The target is a DUF2730 domain-containing protein from Streptosporangium, and the sequence used here may be just one domain of it. The binding site lies along its helices, where hydrophobic side chains are interspersed with charged ones.

Target sequence: MPDVATKSTVQRVVDLEAWAFRTGEDLADIKETLHDLPKIIREEVMTYTAPMFEEIMNRMATKEDLSALSTKVDGLETKVDNLDSKVGNLEMRMNTRMDSLEGRMESMEGRMDSMEGKLDLILTKLG

The starting design was a 74-residue minibinder: SDEEDREIARLLDELERLLNELAKVEGEDGEEVRAYRRIYEKAKKNGAPAEILREMIKTVRLLIQVFEIEKALA

Co-folded model of the target and the binder:
């Protein structure tokens, strides 16, 4: 049975490089996802929410339909609450993932520094 | 009523403050800040119920957060 503690230093460097490559790809995927959600939220606000506010303001100038206004206000409240939840969830997910990725990258940098030091020591002994 | 009028005035002041904050984060010529400033001016001119102003405040706060997130990802 292979024992991780008994792997050669060269094999451990190869394993870390593969892990670093996969981690880099995961970071890129996470960044892409996080970049798209803010744009989608902004577009939803501008496509739906802003025109609803503007229509309400225009109808306030006429003051002819208080019942219809009340219904539109209820609908707008629901939509704003849904957007607030989406932004809160996006912010939490972004912070959690960035903290996790930063921790994983710091750990990998430490392992690579340690392995480089071991390789330098080995090369010095061979020299 | 006088209480409602005072509340509306307070909400308009808060909304103006938030729109200035949004302009700092997005830029003065940003699509969102321009649209919501236009809507704000209509709300001042035509009168708006406090409930509507509160929803506008929530929306502008959301936009500020969204732009702050986008800056953090840049």
């Amino acid at each position: 049975m292979p024992d991780v503690a008994t792997k050669s230093t060269v094999q451990r460097v190869v394993d870390l490089e593969a892990w670093a490559f996969r981690t880099g790809e995961d970071l890129a995927d996470i960044k892409e996802t996080l970049h798209d959600l803010p744009k989608i939220i902004r577009e939803e606000v501008m496509t739906y929410t802003a025109p609803m506010f503007e229509e309400i303001m225009n109808r306030m100038a006429t003051k002819e339909d208080l019942s219809a206004l009340s219904t539109k206000v209820d609908g707008l409240e629901t939509k704003v609450d849904n957007l607030d939840s989406k932004v809160g969830n996006l912010e939490m997910r972004m912070n959690t993932r960035m903290d996790s990725l930063e921790g994983r990258m710091e750990s990998m940098e430490g392992r690579m520094d340690s392995m480089e030091g071991k390789l330098d020591l080995i090369l010095t002994k061979l020299g | 009523s006088d209480e409602e009028d005072r509340e509306i005035a307070r909400l308009l002041d808060e909304l103006e403050r938030l729109l200035n904050e949004l302009a700092k984060v997005e830029g003065e010529d940003g699509e969102e800040v321009r649209a919501y400033r236009r809507i704000y001016e209509k709300a001042k001119k035509n009168g708006a119920p406090a409930e509507i102003l509160r929803e506008m405040i929530k929306t502008v706060r959301l936009l500020i957060q969204v732009f702050e997130i986008e800056k953090a990802l840049a």

The binder's second helix lay against the target from Arg42 to Met57, while its third ran from target Ile56 and Phe53 toward Leu34 and also reached Val80. All structures and binding outcomes here were computed, not measured. Each candidate was made from the best design so far, called the baseline, and compared with it.

The first candidate was K42R/V66L. Binder Lys42, in helix 2, touched target Met57 and formed a salt bridge with Glu54, while Val66, in helix 3, sat against target Pro38, Ile41 and Arg42. This variant was predicted to bind more tightly than the start, and it became the baseline. Leu66 kept valine's partners and added target Val80, whereas the binder's new Arg42 touched only Met57 in this model. Leucine's longer reach is a plausible explanation, but neither substitution was tried alone.

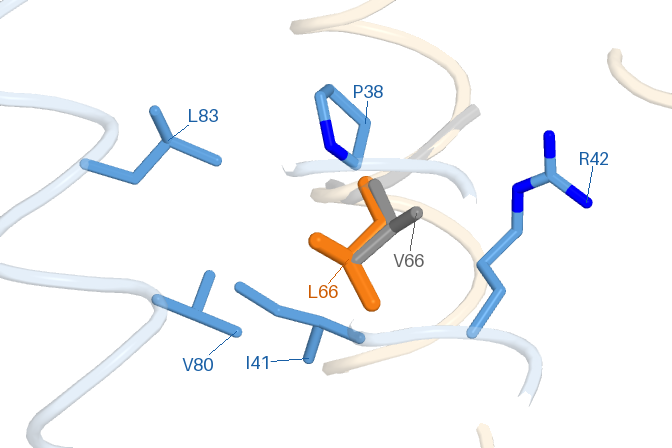
V66L beside target Pro38, Ile41, Arg42 and Val80, with the old binder laid onto the new pose, the old side chain gray, the new one orange and target residues blue. Each close-up shows one of several predicted models, with close polar atoms joined by dashes; some don't hold up in repeat predictions, and the text doesn't count them.

L73V shortened a side chain near the end of helix 3 that rested on target Leu34, Pro38 and Val87. The verdict was a predicted loss, so leucine stayed. Valine held on to Leu34 and Val87 but traded Pro38 for His35. A shorter side chain that branches close to the backbone may fit this patch less well.

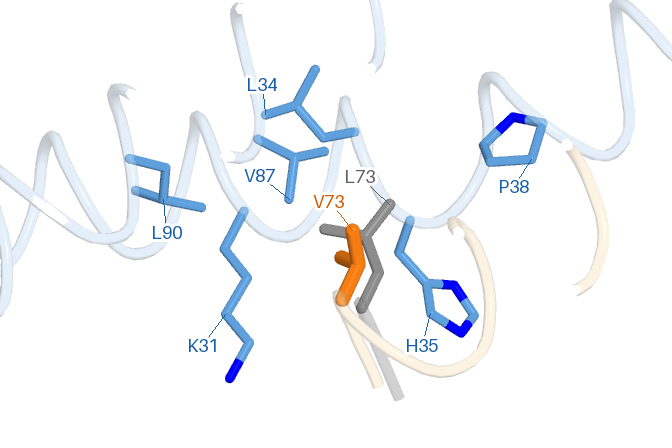
L73V with target Leu34, His35, Pro38 and Val87.

M56Q replaced a helix 3 methionine that touched target Phe53 and Met57. Taken on its own, it appeared neutral for predicted binding and was not kept. Glutamine still met Phe53 but let go of Met57, which suggests that the latter contact was dispensable.

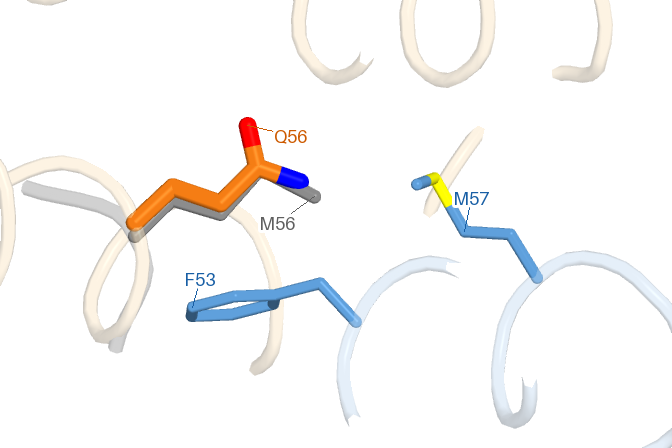
M56Q with target Phe53 and Met57.

In helix 2, Y36W changed a tyrosine that lay against target Met46, Ala50 and Phe53 and hydrogen-bonded to Thr49 and the Ala50 backbone. There was reason to expect neither stronger nor weaker binding, and tyrosine remained. Tryptophan touched target Val45, Ala50 and Phe53 without those hydrogen bonds. Its larger ring may have made up for them.

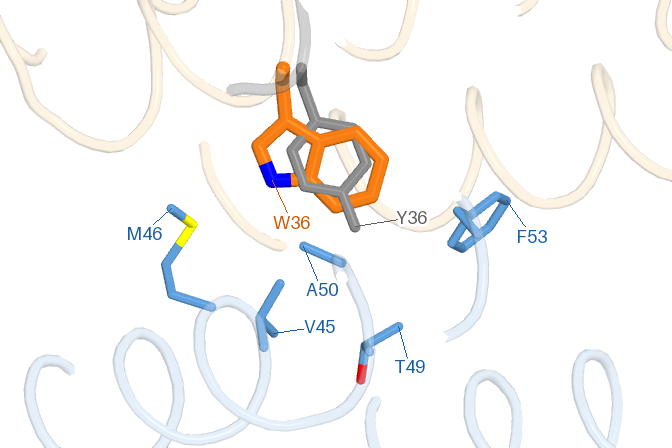
Y36W with target Val45, Met46, Thr49, Ala50 and Phe53.

L63M altered a helix 3 leucine in contact with target Arg42 and Val45. Against the baseline, the prediction was a tie, and leucine was retained. Methionine met the same residues, so either hydrophobic chain seemed able to fill this space.

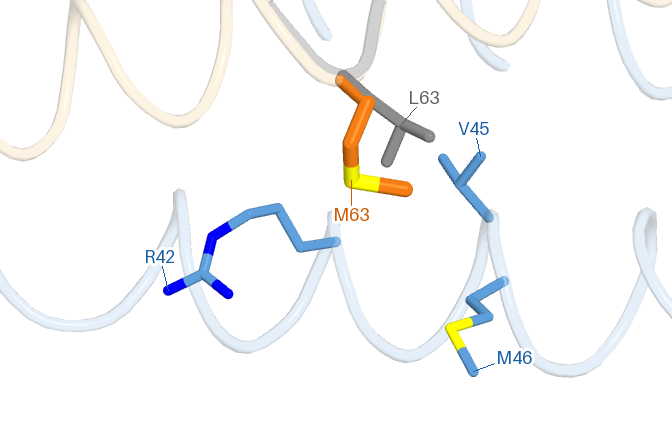
L63M with target Arg42, Val45 and Met46.

One turn along, F67E put an acid in place of a ring that leaned on target Arg42. If this substitution were made, the model suggested, binding would probably be unchanged, and it was not adopted. Glutamate formed a salt bridge with that arginine, while binder Leu63 lost touch with it. Charge pairing apparently replaced packing of similar value.

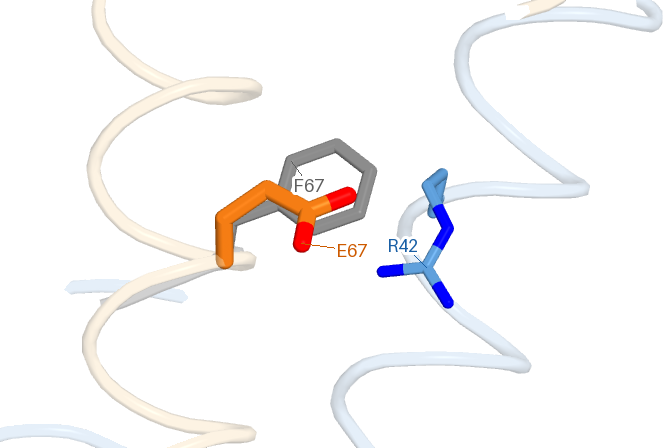
F67E with target Arg42.

E55L replaced a helix 3 glutamate that touched target Phe53 and hydrogen-bonded to Ser70. The variant was predicted to bind more tightly than the baseline and took its place. Leucine gave up the hydrogen bond but contacted Phe53, Ser70 and now Leu69, and binder Lys58 gained a salt bridge with target Glu77. A nonpolar side chain probably suits the space between Phe53 and Leu69, where a charged group would have to shed water.

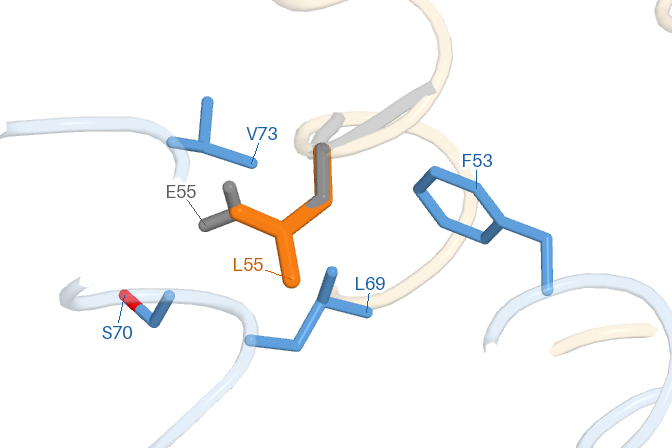
E55L with target Phe53, Leu69, Ser70 and Val73.

M56W/L73W placed tryptophans toward both ends of helix 3, where Met56 touched target Phe53 and Met57, and Leu73 touched Leu34, Pro38 and Val87. The computed verdict was a loss, and both were dropped. Trp56 kept methionine's partners, while Trp73 left Pro38 and added target Lys31 and Leu90. Binder Leu55 also came away from Phe53. The bulky rings may have disturbed the fit, though the effect cannot be assigned to either one.

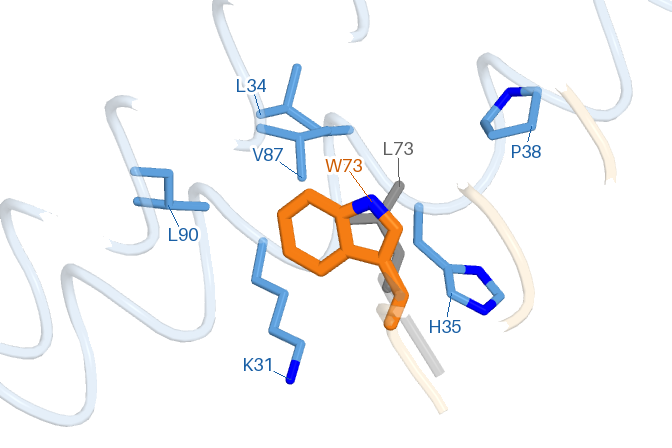
L73W with target Lys31, Leu34, Pro38, Val87 and Leu90.

L19V changed a helix 1 residue that made no lasting contact with the target. By itself, it appeared to leave predicted binding as it was, and the baseline stood. Valine had no regular target partner either, as might be expected away from the binding face.

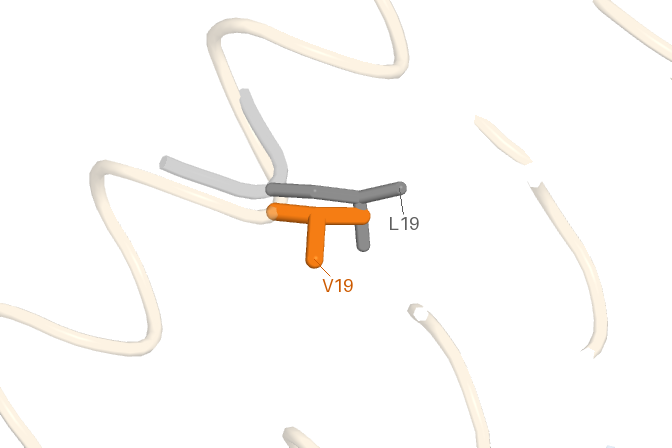
L19V, with no target residue close enough to be drawn.

L55T returned to the binder leucine lying against target Phe53, Leu69 and Ser70. The model gave reason to expect weaker binding, so leucine stayed. Threonine kept Phe53 and Leu69 and exchanged Ser70 for Val73. Being smaller and partly polar, it probably covered this patch less well, and it is also less comfortable in a helix.

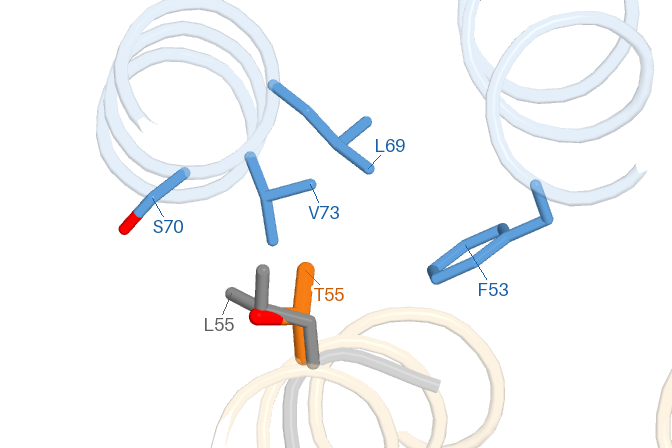
L55T with target Phe53, Leu69, Ser70 and Val73.

Near the start of helix 3, I52M replaced an isoleucine touching target Phe53 and Ile56. The predicted advantage went to the variant, which became the baseline. Methionine retained both partners and extended to target Met57. Nearby, binder Ala43 met Met57 and Pro49 met Ile56, while binder Asn46, Ala48 and Met56 lost their contacts with Met57. The longer, flexible chain may have let this end of the interface settle into a better fit.

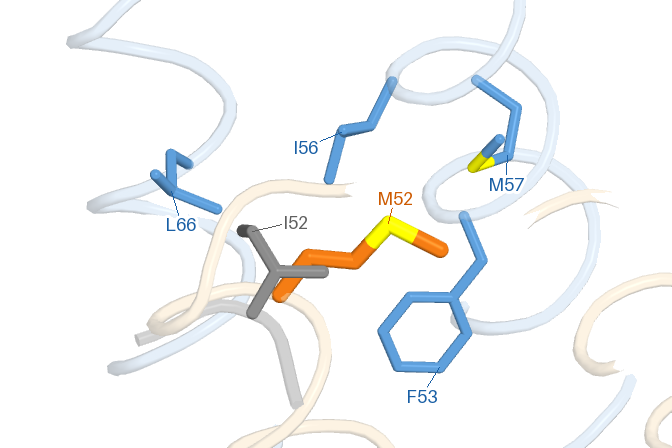
I52M with target Phe53, Ile56, Met57 and Leu66.

I39H changed a helix 2 residue that rested on target Ala50, Phe53 and Glu54. Were it made, binding would probably be compromised, according to the prediction, and it was set aside. Histidine kept those neighbors, added Met57 and hydrogen-bonded to the Ala50 backbone. However, binder Arg42 lost the salt bridge it had by then formed with target Glu54, and Tyr36 left target Met46. Accommodating a polar ring may have cost more than the new contacts returned.

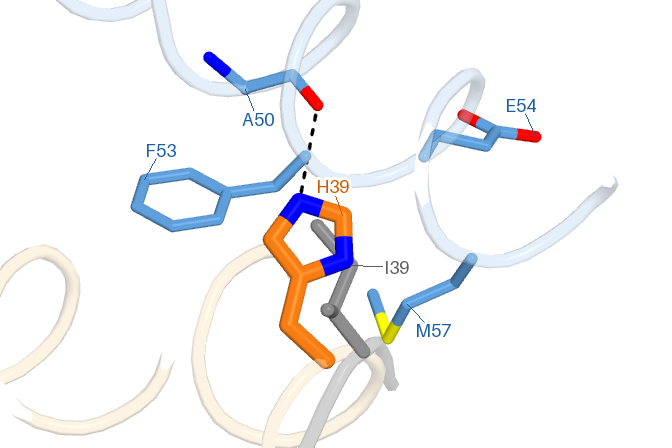
I39H with target Ala50, Phe53, Glu54 and Met57.

Also in helix 2, E32L removed a glutamate that touched target Met46 and formed a salt bridge with target Arg42. The variant was predicted to bind about as tightly as the baseline and was not carried forward. Leucine lay against both residues, so nonpolar contact may have stood in for the charge pair.

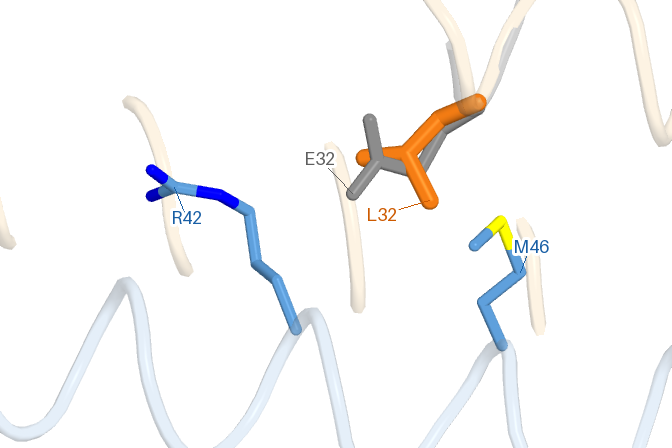
E32L with target Arg42 and Met46.

A72R replaced an alanine late in helix 3 that only grazed target Val87. The verdict was a predicted gain, and arginine joined the baseline. It lay along Val87 and formed salt bridges with target Asp84 and Glu91, with no contact changes elsewhere. Arginine likely suits this spot because its hydrocarbon stem can cover the valine while its charged tip reaches the flanking acids.

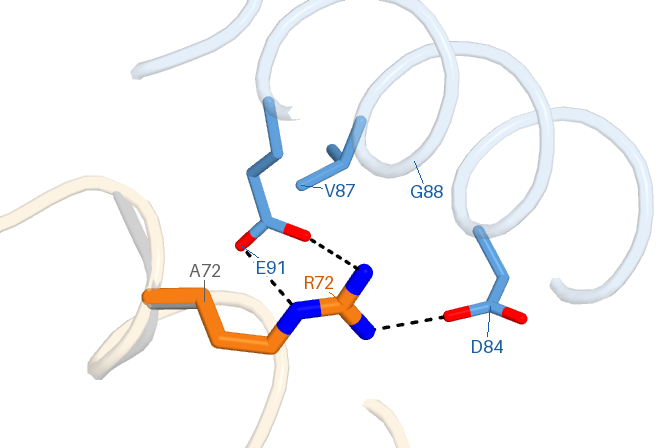
A72R with target Asp84, Val87, Gly88 and Glu91.

M52V/I69L changed two helix 3 residues: Met52, which touched target Phe53, Ile56 and Met57, and Ile69, which touched target Leu83 and Asp84. Taken as a pair, the substitutions appeared neutral in the model, and neither was kept. Val52 swapped Met57 for target Leu66, while the binder's Leu69 added Pro38 and Val87. Opposing effects could have cancelled, or both changes could have mattered little.

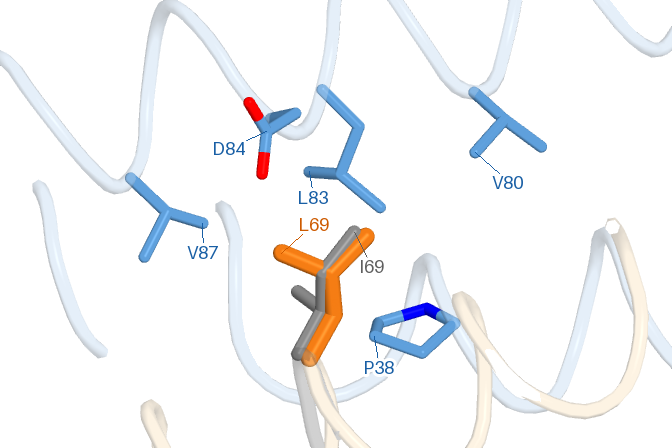
I69L with target Pro38, Leu83, Asp84 and Val87.

E31Q/I69T altered helix 2's Glu31, which lay on target Met46, along with the same isoleucine beside target Leu83 and Asp84. Binding was expected to be weaker, and the baseline held. Gln31 only brushed Met46, and Thr69 kept Leu83 but traded Asp84 for Pro38. Less hydrophobic surface at position 69 is a reasonable guess at the cause, although the change at 31 could also be responsible.

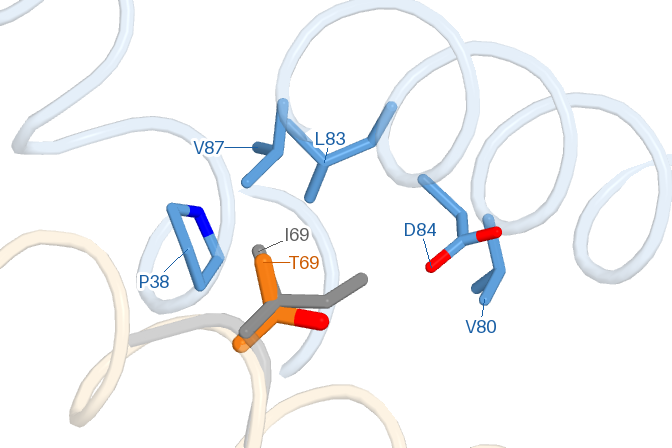
I69T with target Pro38, Leu83 and Asp84.

E32S revisited binder Glu32, which in this baseline touched only target Met46. The computed comparison was a tie, and glutamate stayed. Serine also reached Met46. Together with the leucine result, this suggested that position 32 needed neither a charge nor a long side chain.

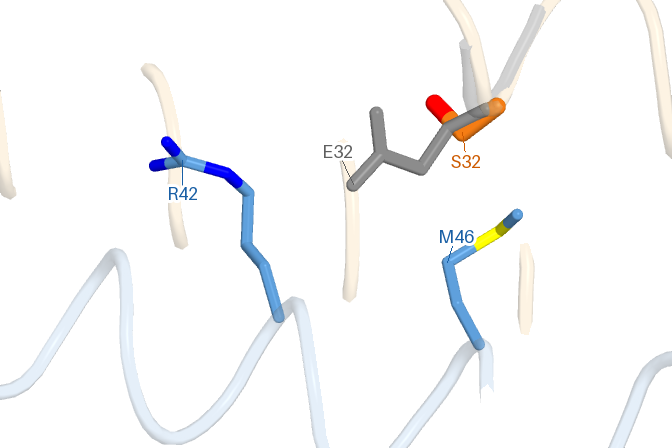
E32S with target Arg42 and Met46.

L55E/E70D restored glutamate where binder Leu55 touched target Phe53, Leu69, Ser70 and Val73. It also shortened helix 3's Glu70, which met target Pro38 and paired with target Arg42. If both substitutions were made, predicted binding would probably be untouched, and neither was adopted. Glu55 regained its hydrogen bond to Ser70 but lacked the Val73 contact, while Asp70 kept its partners and added a salt bridge with target Lys39. Since leucine had earlier outperformed glutamate at 55, the new bridge may have offset a loss, but E70D was never tried alone.

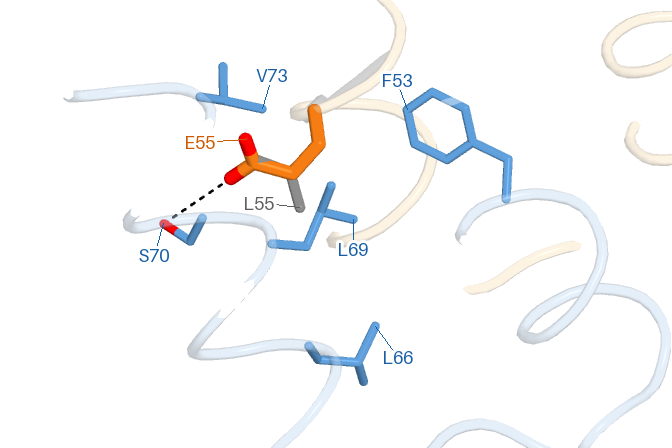
L55E with target Phe53, Leu69, Ser70 and Val73.

K58R replaced a helix 3 lysine that lay on target Val73 and formed a salt bridge with Asp74. The variant was predicted to bind about as tightly as the baseline, so lysine remained. Arginine preserved both contacts and added a salt bridge with target Glu77. The contacts do not explain why that brought no benefit.

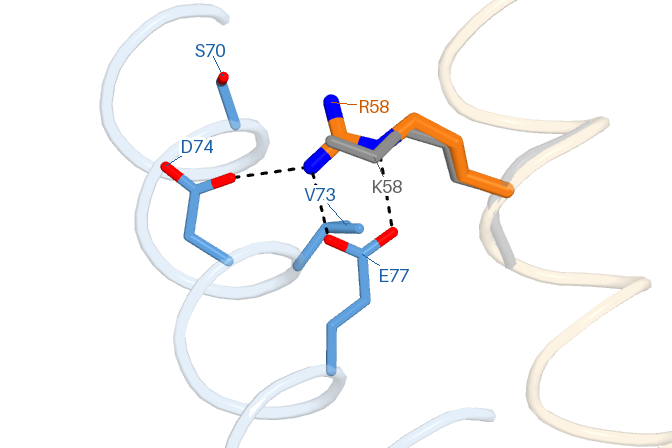
K58R with target Val73, Asp74 and Glu77.

The best design overall carried K42R/I52M/E55L/V66L/A72R. It ranked far above the start in predicted binding, and its interface was modelled with confidence.

Final sequence: SDEEDREIARLLDELERLLNELAKVEGEDGEEVRAYRRIYERAKKNGAPAEMLRLMIKTVRLLIQLFEIEKRLA

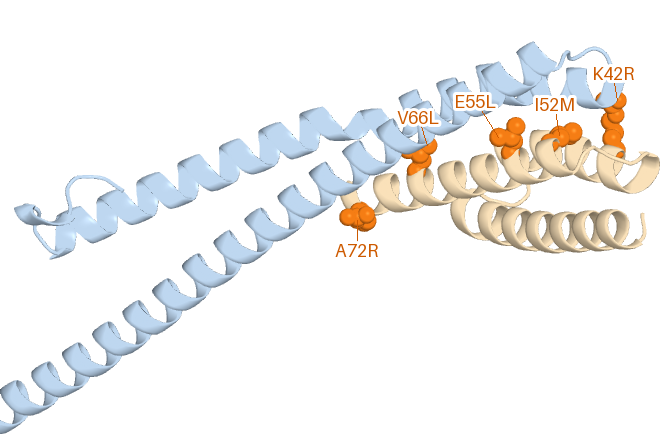
The final complex, with the target pale blue, the binder pale orange and the side chains that differ from the start as orange spheres.

For this target, the predictions favor a binder with a long hydrophobic face and well-placed charges. Binder Tyr36, Ile39, Met52, Leu55, Met56 and Thr59 gather around target Phe53. The clearest preferences there are a flexible methionine at 52, reaching target Met57, and a leucine at 55, spanning target Phe53 and Leu69. Farther along helix 3, Leu66, Ile69 and Leu73 continue the nonpolar face across target Pro38, Val80, Leu83 and Val87, although Leu66 was favored only in combination with binder Arg42. The best-supported charge is an arginine at 72, within reach of target Asp84 and Glu91.

Binder positions 32, 36, 58, 63 and 67 tolerated the replacements tried without improving, and 56 accepted glutamine, so an extra salt bridge or a larger ring was no guarantee of a predicted gain. The predictions argue against histidine at 39, threonine at 55 and valine at 73. They also disfavor tryptophans at 56 and 73 together, and threonine at 69 combined with glutamine at 31.